# Shaping an antibody interface against a TfoX N-terminal domain-containing protein

The target is a TfoX N-terminal domain-containing protein, or possibly one domain of it: MATSKEGKDFILEQTSLLDCVTARPMMGEYLLYNDGLLFGGIYDERLLVKIVPENEKYNMEEVIPYKGAKPMYHLEETWNRELVRDIILDTCKGLPINTKK

The starting binder is an antibody Fv: VH: QVQLVQSGAEVKKPGSSVKVSCKASGYTFTSILIHWVRQAPGQGLEWIGVILFENGMTAYNQKFKGRATITADKSTSTAYMELSSLRSEDTAVYYCARDEPIIRSDAFNLGVWGQGTLVTVSS VL: QIQLTQSPSSLSASVGDRVTITCSASSSDLDLYWYQQKPGKAPKAWIYKASNLLSGVPSRFSGSGSGTDYTLTISSLQPEDFATYYCQQEDTTSLTFGGGTKVEIK

Predicted complex (target, then binder):
Amino acid sequence: MATSKEGKDFILEQTSLLDCVTARPMMGEYLLYNDGLLFGGIYDERLLVKIVPENEKYNMEEVIPYKGAKPMYHLEETWNRELVRDIILDTCKGLPINTKK
Amino acid sequence: QVQLVQSGAEVKKPGSSVKVSCKASGYTFTSILIHWVRQAPGQGLEWIGVILFENGMTAYNQKFKGRATITADKSTSTAYMELSSLRSEDTAVYYCARDEPIIRSDAFNLGVWGQGTLVTVSS
Amino acid sequence: QIQLTQSPSSLSASVGDRVTITCSASSSDLDLYWYQQKPGKAPKAWIYKASNLLSGVPSRFSGSGSGTDYTLTISSLQPEDFATYYCQQEDTTSLTFGGGTKVEIK
């Protein structure tokens, strides 16, 4: 299981309505941050986001990103950049807020 | 502010193991990456591996697979690196470092480092 | 497998000299980073993506290069620049430092 550089570039392109989404390569996959907050990743070419109450309304499929991992939501509709932005923002709202930088 | 505070220096015999700790403070620690890097006296930097605190996902320098084990304890905000079957060439300062996104960039760096832990392996 | 070769391994220069350090990479697909380390201290992030200075890095430092050949340049060496400089690359499975270049002020 892996994510190609081309797959990562495509998914980042679909997040372009957000200014601060970045990808960190790790273990053949990518971790995704929004303005320094880890909200999800790209696993086996799939955009996955952490499960939080704020993003349940989007009715995304739960998937296991790799053996032994906690479930994540699969954001399948990557062509819809407004939806991608909204899901990422709602996901971040549900994550613990870090101490002020 | 993020701070990484490491455990104290250790003296070990060949064939034993050492476990170095790295306590993180200043942020929610479930979403950070901690790297381990060592430096033998008068030598360069050598990456050992990395852990994501949130889920324990790890990657290792192939040179250390089978001997190095990196773990994290979220309840104490502490990462650990254990190196087994020690040899004299494992004598080094062992650093932990936090992987941080660079603001207004698509890049990451090792922006915060622990003070280092000297491990001396001698008979 | 990432391979990084730095040269020279060490150099001595006078205050005010222009200093150039090189890093040769085995892969042209990866971003290159530089770290500064002073004796007895942990390394500090210095330059990211070949040419971008981290915050607080003096403007006398610059980075350049692409593909497999990269340089770090100090336009006018200062006493506080006495340090060892490491290049670094990372792929999705590993992270590698170069062997380092020690800069001594004479």
């Amino acid at each position: 299981m892996a994510t190609s550089k081309e797959g990562k570039d495509f998914i980042l392109e679909q997040t372009s309505l957000l200014d601060c989404v970045t990808a960190r390569p790790m273990m053949g996959e990518y971790l995704l941050y929004n303005d320094g907050l880890l909200f999800g990743g790209i696993y086996d070419e799939r955009l996955l986001v952490k499960i939080v109450p704020e993003n349940e309304k989007y009715n995304m499929e739960e998937v296991i990103p790799y053996k032994g991992a906690k479930p994540m939501y699969h954001l399948e509709e990557t062509w819809n950049r407004e939806l991608v932005r909204d899901i990422i923002l709602d996901t971040c709202k549900g994550l613990p807020i870090n101490t002020k930088k | 502010q993020v701070q990484l505070v490491q455990s104290g220096a250790e003296v070990k015999k060949p064939g034993s193991s050492v476990k170095v700790s790295c306590k993180a403070s200043g942020y929610t620690f479930t979403s950070i990456l901690i790297h381990w890097v060592r430096q033998a006296p008068g030598q360069g930097l050598e990456w050992i591996g990395v852990i994501l605190f949130e889920n324990g996902m790890t990657a290792y320098n192939q040179k250390f697979k089978g001997r190095a084990t990196i773990t994290a304890d979220k309840s104490t905000s502490t990462a650990y690196m254990e190196l087994s079957s020690l040899r004299s060439e494992d004598t080094a300062v062992y650093y932990c470092a936090r992987d941080e996104p660079i603001i207004r960039s698509d890049a990451f760096n090792l922006g915060v480092w622990g003070q280092g832990t000297l491990v001396t392996v001698s008979s | 497998q990432i391979q990084l070769t730095q040269s020279p391994s060490s150099l001595s220069a006078s205050v005010g000299d222009r200093v150039t350090i090189t890093c040769s990479a085995s892969s042209s697909d990866l971003d290159l980073y530089w770290y500064q380390q002073k004796p007895g201290k942990a390394p500090k992030a210095w330059i990211y993506k070949a040419s971008n200075l981290l915050s607080g890095v003096p403007s006398r430092f610059s980075g350049s290069g692409s593909g497999t050949d990269y340089t770090l340049t100090i336009s006018s060496l200062q006493p506080e620049d006495f340090a060892t400089y490491y290049c670094q690359q990372e792929d999705t499975t590993s992270l590698t430092f170069g062997g380092g270049t020690k800069v001594e002020i004479k």

Binder residues are marked HC (heavy chain) or LC (light chain), and unmarked residues belong to the target. Numbering is sequential along each chain. The structures and binding effects described here are plausible, but all are computed rather than measured.

The site lies mainly on the target's strands and adjoining loops. Target Arg24 forms salt bridges with HC Asp99 and LC Glu90 and a hydrogen bond with HC His35. Nearby, target Met26, Leu31 and Leu38 offer a hydrophobic surface to CDR-H1 and CDR-H2. Each mutant is compared with the parent, meaning the best design so far.

## The heavy-chain rim

HC Ser105Thr, in CDR-H3, is predicted to be tolerated. Serine and threonine both just graze target Thr22, so the added methyl group appears to find little to do. The parent is unchanged.

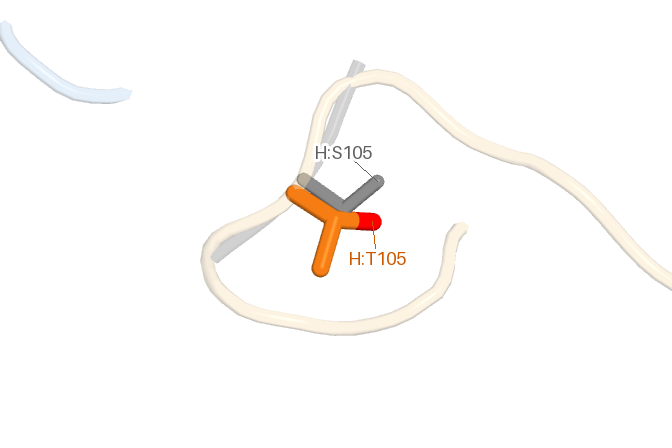
HC Ser105Thr is shown with the old side chain in gray and the new in orange, while target residues, blue in close-ups, are too distant to appear here. Dashes in these pictures mark polar contacts in a single prediction; the description keeps to bonds found in a majority of the models.

HC Ser31Lys, in CDR-H1, is predicted to be severely damaging and is dropped. The serine rests against target Leu38, whereas the mutant cannot be placed reliably on the target. A long, charged side chain may fit poorly beside that leucine, though this is only an inference.

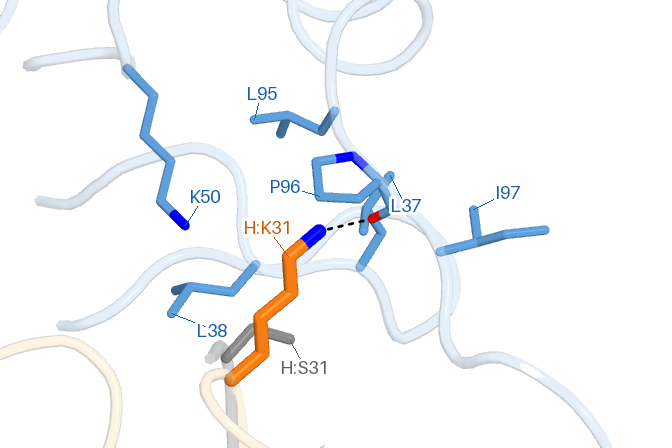
HC Ser31Lys is shown with target Leu37, Leu38, Lys50, Leu95, Pro96 and Ile97.

HC Gly26Met, earlier in the same loop, leaves predicted affinity about level and is not kept. The glycine brushes target Thr99, and methionine, despite its reach, finds no lasting partner.

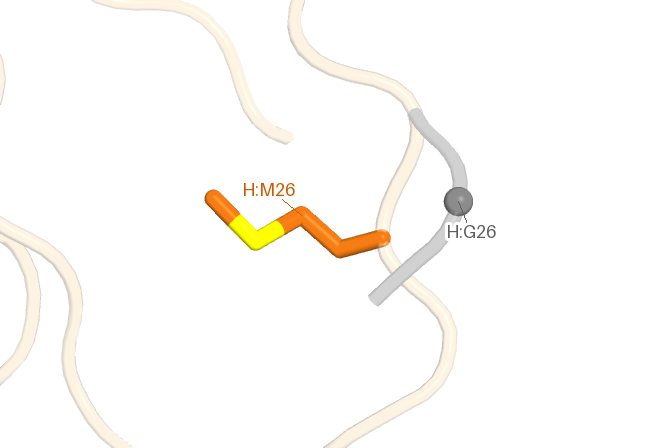
HC Gly26Met is shown with the old binder overlaid on the new pose and no target residue in range.

HC Gly26Thr also ranks alongside the parent, which stays. The faint contact with Thr99 again gives way to nothing stable, suggesting that this position has room for a branched side chain but little use for one.

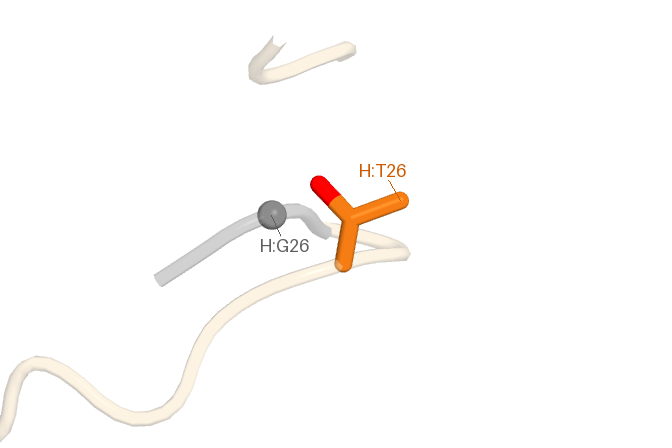
HC Gly26Thr is shown with the old binder superimposed on the new pose and no target residue near enough to draw.

HC Asp106Trp, in CDR-H3, is expected neither to help nor to hurt. Where aspartate only skims target Thr22, the indole lies against Leu12, Val21 and Thr22. Elsewhere, LC Asp29 gains contact with Lys5, and HC Lys74 no longer sits near the like-charged Lys70. These seemingly favorable changes do not explain the flat result, and the mutation is left behind.

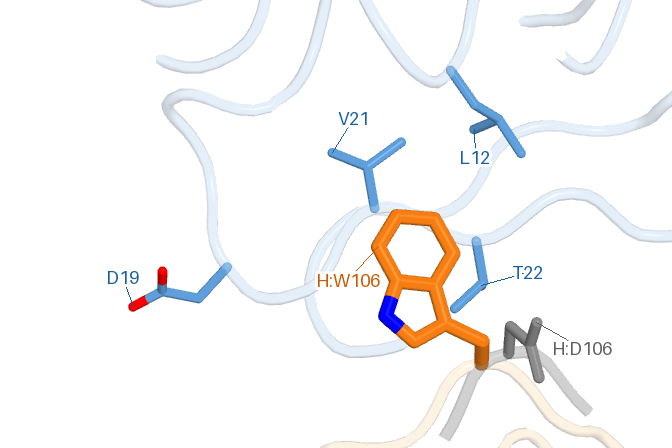
HC Asp106Trp is shown with target Leu12, Asp19, Val21 and Thr22.

## Around the Arg24 strand

LC Thr93Glu, in CDR-L3, is predicted to be neutral and is not retained. Threonine lightly touches target Gly28, while glutamate makes no consistent contact. There is probably little to lose here, and the new charge finds no partner on the target.

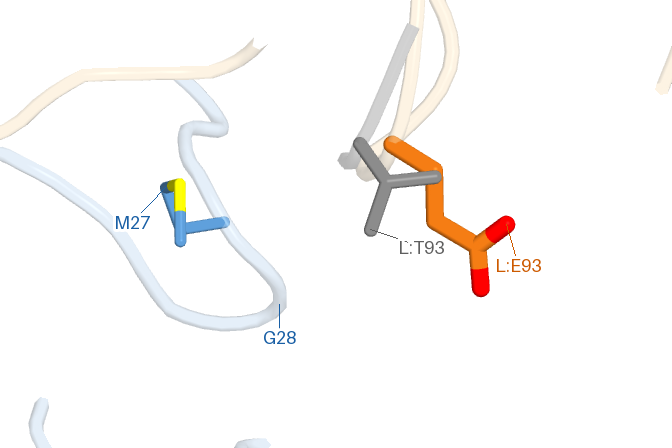
LC Thr93Glu is shown with target Met27 and Gly28.

With HC Leu33Val, in CDR-H1, predicted affinity hardly moves. Leucine nestles against target Met26 and Leu31, while the shorter valine scarcely reaches them or target Tyr33. The HC His35 hydrogen bond to Arg24 disappears, as does the packing of HC Met57 with Met26 and of HC Asp99 with Arg24. A new contact between HC Leu52 and Met27 may partly compensate. The parent keeps its leucine.

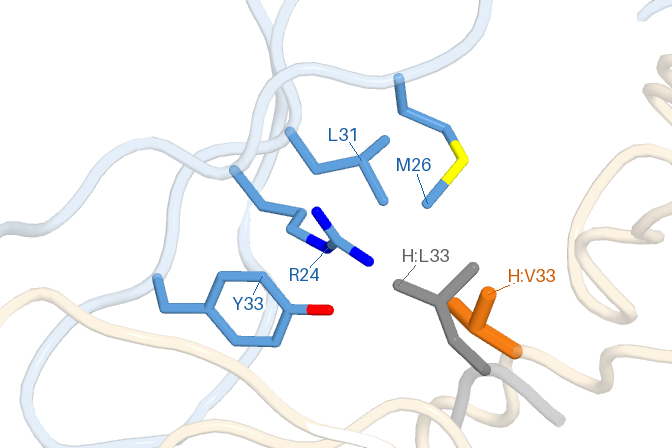
HC Leu33Val is shown with target Arg24, Met26, Leu31 and Tyr33.

HC Pro101Leu, in CDR-H3, is predicted to strengthen binding. Proline sits against target Gly36 in a loop, whereas leucine meets Thr22 on the strand. HC Phe108 gives up its contact with Ala23, and HC Lys74 is no longer close to Lys70. A flexible hydrophobic side chain may cover the strand better, or removing proline may let CDR-H3 settle differently. This mutant becomes the parent.

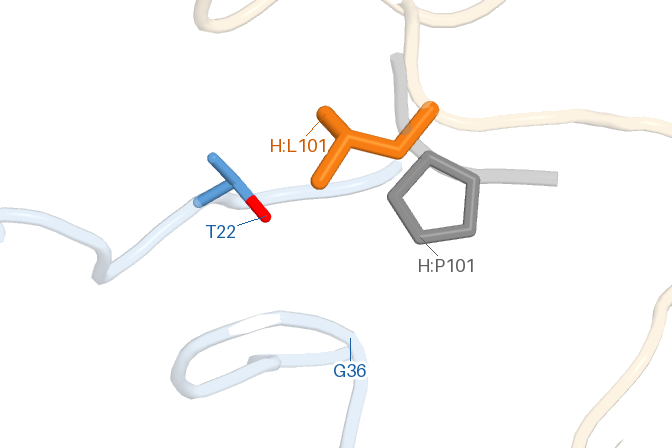
HC Pro101Leu is shown with target Thr22 and Gly36.

LC Glu90Val, in CDR-L3, is expected to hurt and is set aside. Glutamate forms a salt bridge with target Arg24, but valine makes only glancing contact with Arg24 and Pro25. The likely cost is the lost charge pairing, which a small nonpolar group cannot replace.

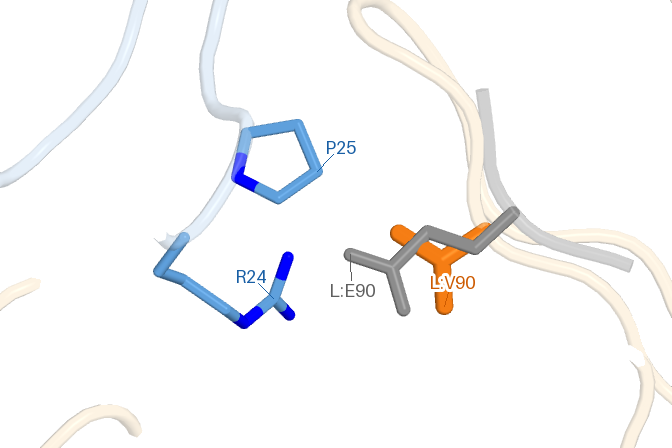
LC Glu90Val is shown with target Arg24 and Pro25.

## The flanks of the site

HC Asn55Asp, in CDR-H2, is predicted to be tolerated, and the parent stands. Both side chains hydrogen-bond to target Tyr66. They are similar in shape and each offers an oxygen to the tyrosine hydroxyl, which probably makes them interchangeable here.

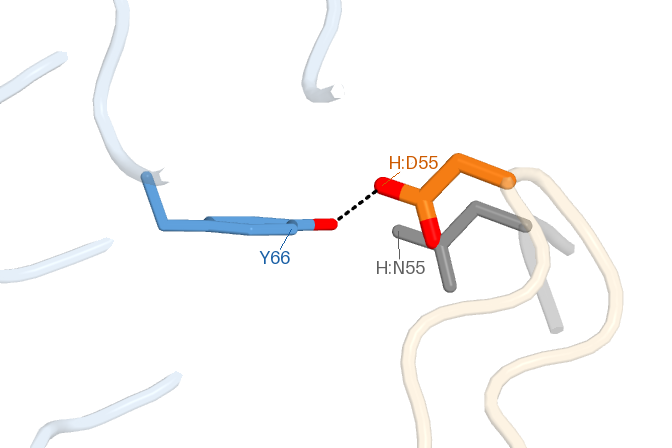
HC Asn55Asp is shown with target Tyr66.

HC Gly26Asn, in CDR-H1, ranks about the same as the parent and is not carried forward. In this parent the glycine grazes target Lys101, and asparagine extends that faint contact to Thr99 and Lys100. HC Ser31 also gains a hydrogen bond to Asn98. Contacts at the very end of the target chain may be too loose to add much.

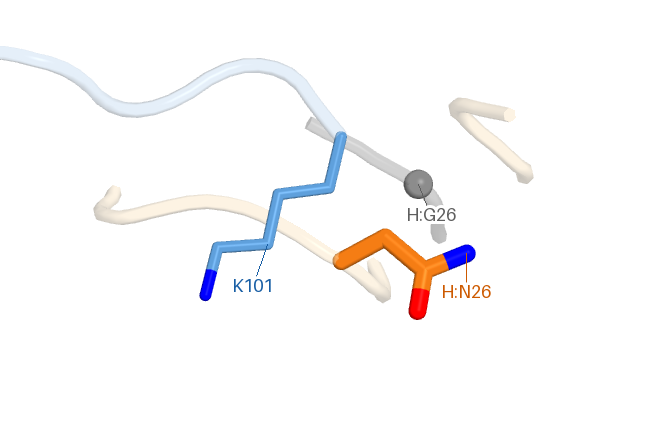
HC Gly26Asn is shown with target Lys101.

Predicted affinity decreases with LC Asp91Arg, in CDR-L3, so the aspartate stays. It only just reaches target Pro25, and arginine holds no stable contact at all. Next door, LC Thr92 loses its packing and backbone hydrogen bond with Gly28. HC His35 also loses its bond to Arg24, although LC Thr93 gains contact with Met26. The bulky, oppositely charged residue seems to act indirectly, by unsettling its neighbors.

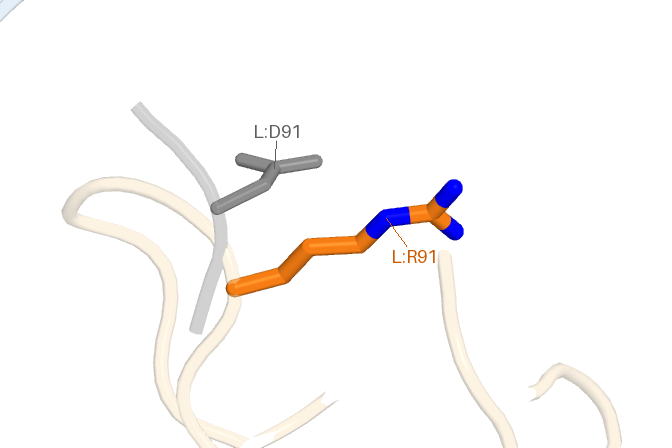
LC Asp91Arg is shown with no target residue close enough to draw.

## The hydrophobic patch and CDR-H2

HC Leu33Tyr, in CDR-H1, is predicted to weaken binding greatly and is discarded. The parent's leucine fits against target Arg24, Met26 and Leu31, while the tyrosine mutant yields no trustworthy bound arrangement. Since valine is tolerated in the earlier parent, a reasonable inference is that this space accepts a smaller aliphatic group but not a large ring with a polar tip.

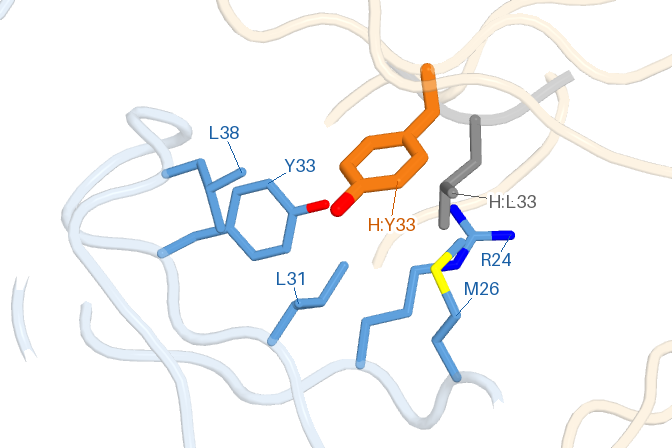
HC Leu33Tyr is shown with target Arg24, Met26, Leu31, Tyr33 and Leu38.

HC Val50Leu, in CDR-H2, ranks lower and is not adopted. Either residue contacts target Met26, but in the mutant HC Leu33 parts from Arg24 and Leu31, and HC His35 loses its hydrogen bond to Arg24. New packing between HC Glu54 and Lys50 does not make up the difference. The extra carbon plausibly crowds a region that is already filled.

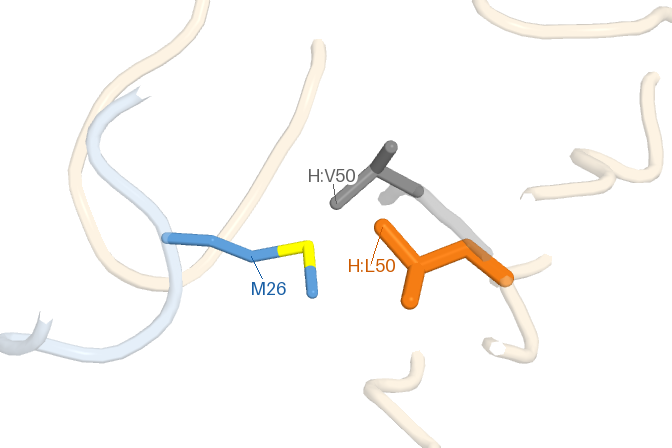
HC Val50Leu is shown with target Met26.

HC Phe53Pro, also in CDR-H2, is predicted to be advantageous and joins the parent. Neither residue engages the target steadily, so direct contacts do not explain the gain. Proline restricts the backbone and might steady the loop that presents HC Leu52, Glu54 and Asn55.

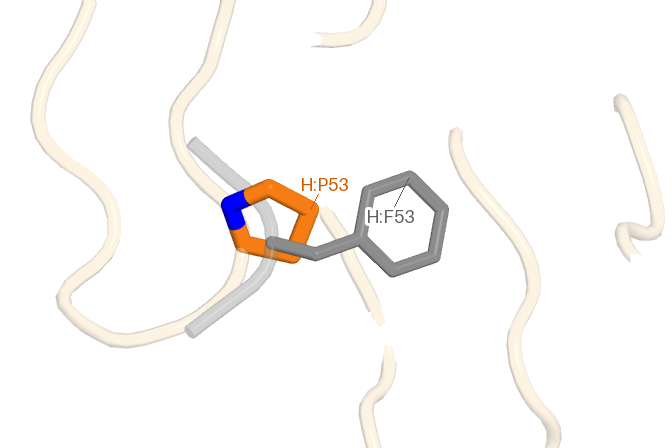
HC Phe53Pro is shown with no target residue within drawing distance.

## The whole interface

The best design overall combines HC Pro101Leu and HC Phe53Pro: VH: QVQLVQSGAEVKKPGSSVKVSCKASGYTFTSILIHWVRQAPGQGLEWIGVILPENGMTAYNQKFKGRATITADKSTSTAYMELSSLRSEDTAVYYCARDELIIRSDAFNLGVWGQGTLVTVSS VL: QIQLTQSPSSLSASVGDRVTITCSASSSDLDLYWYQQKPGKAPKAWIYKASNLLSGVPSRFSGSGSGTDYTLTISSLQPEDFATYYCQQEDTTSLTFGGGTKVEIK

It ranks far higher than the starting design, and its interface is predicted with moderate confidence.

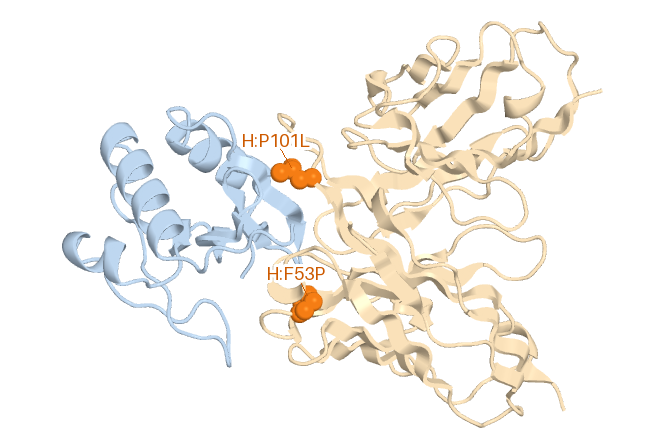
The final complex is shown with the target in pale blue, the binder in pale orange, and the side chains from HC Pro101Leu and HC Phe53Pro as orange spheres.

The predictions favor a binder that surrounds target Arg24 with acidic side chains at LC 90 and HC 99, accompanied by HC His35 and the aromatic HC Phe108. Beside this cluster they favor aliphatic residues of limited size: leucine or valine at HC 33, valine at HC 50, and leucine at HC 101 against Thr22. HC Leu52 and HC Met57, though not varied, complete the modelled hydrophobic cover, and proline is preferred to phenylalanine at HC 53.

Around that center, the favored design keeps a small serine at HC 31 against Leu38 and an aspartate at LC 91, next to the backbone hydrogen bonds from LC Thr92 to Met27 and Gly28. It pairs HC Glu54 with Lys50 and HC Thr28 with Asn98, while either asparagine or aspartate at HC 55 suits Tyr66. The substitutions tried at HC 26, HC 105, HC 106 and LC 93 make little predicted difference. What the predictions advise against is added bulk at HC 33 or HC 50, a long positive side chain at HC 31 or LC 91, and loss of the acid at LC 90.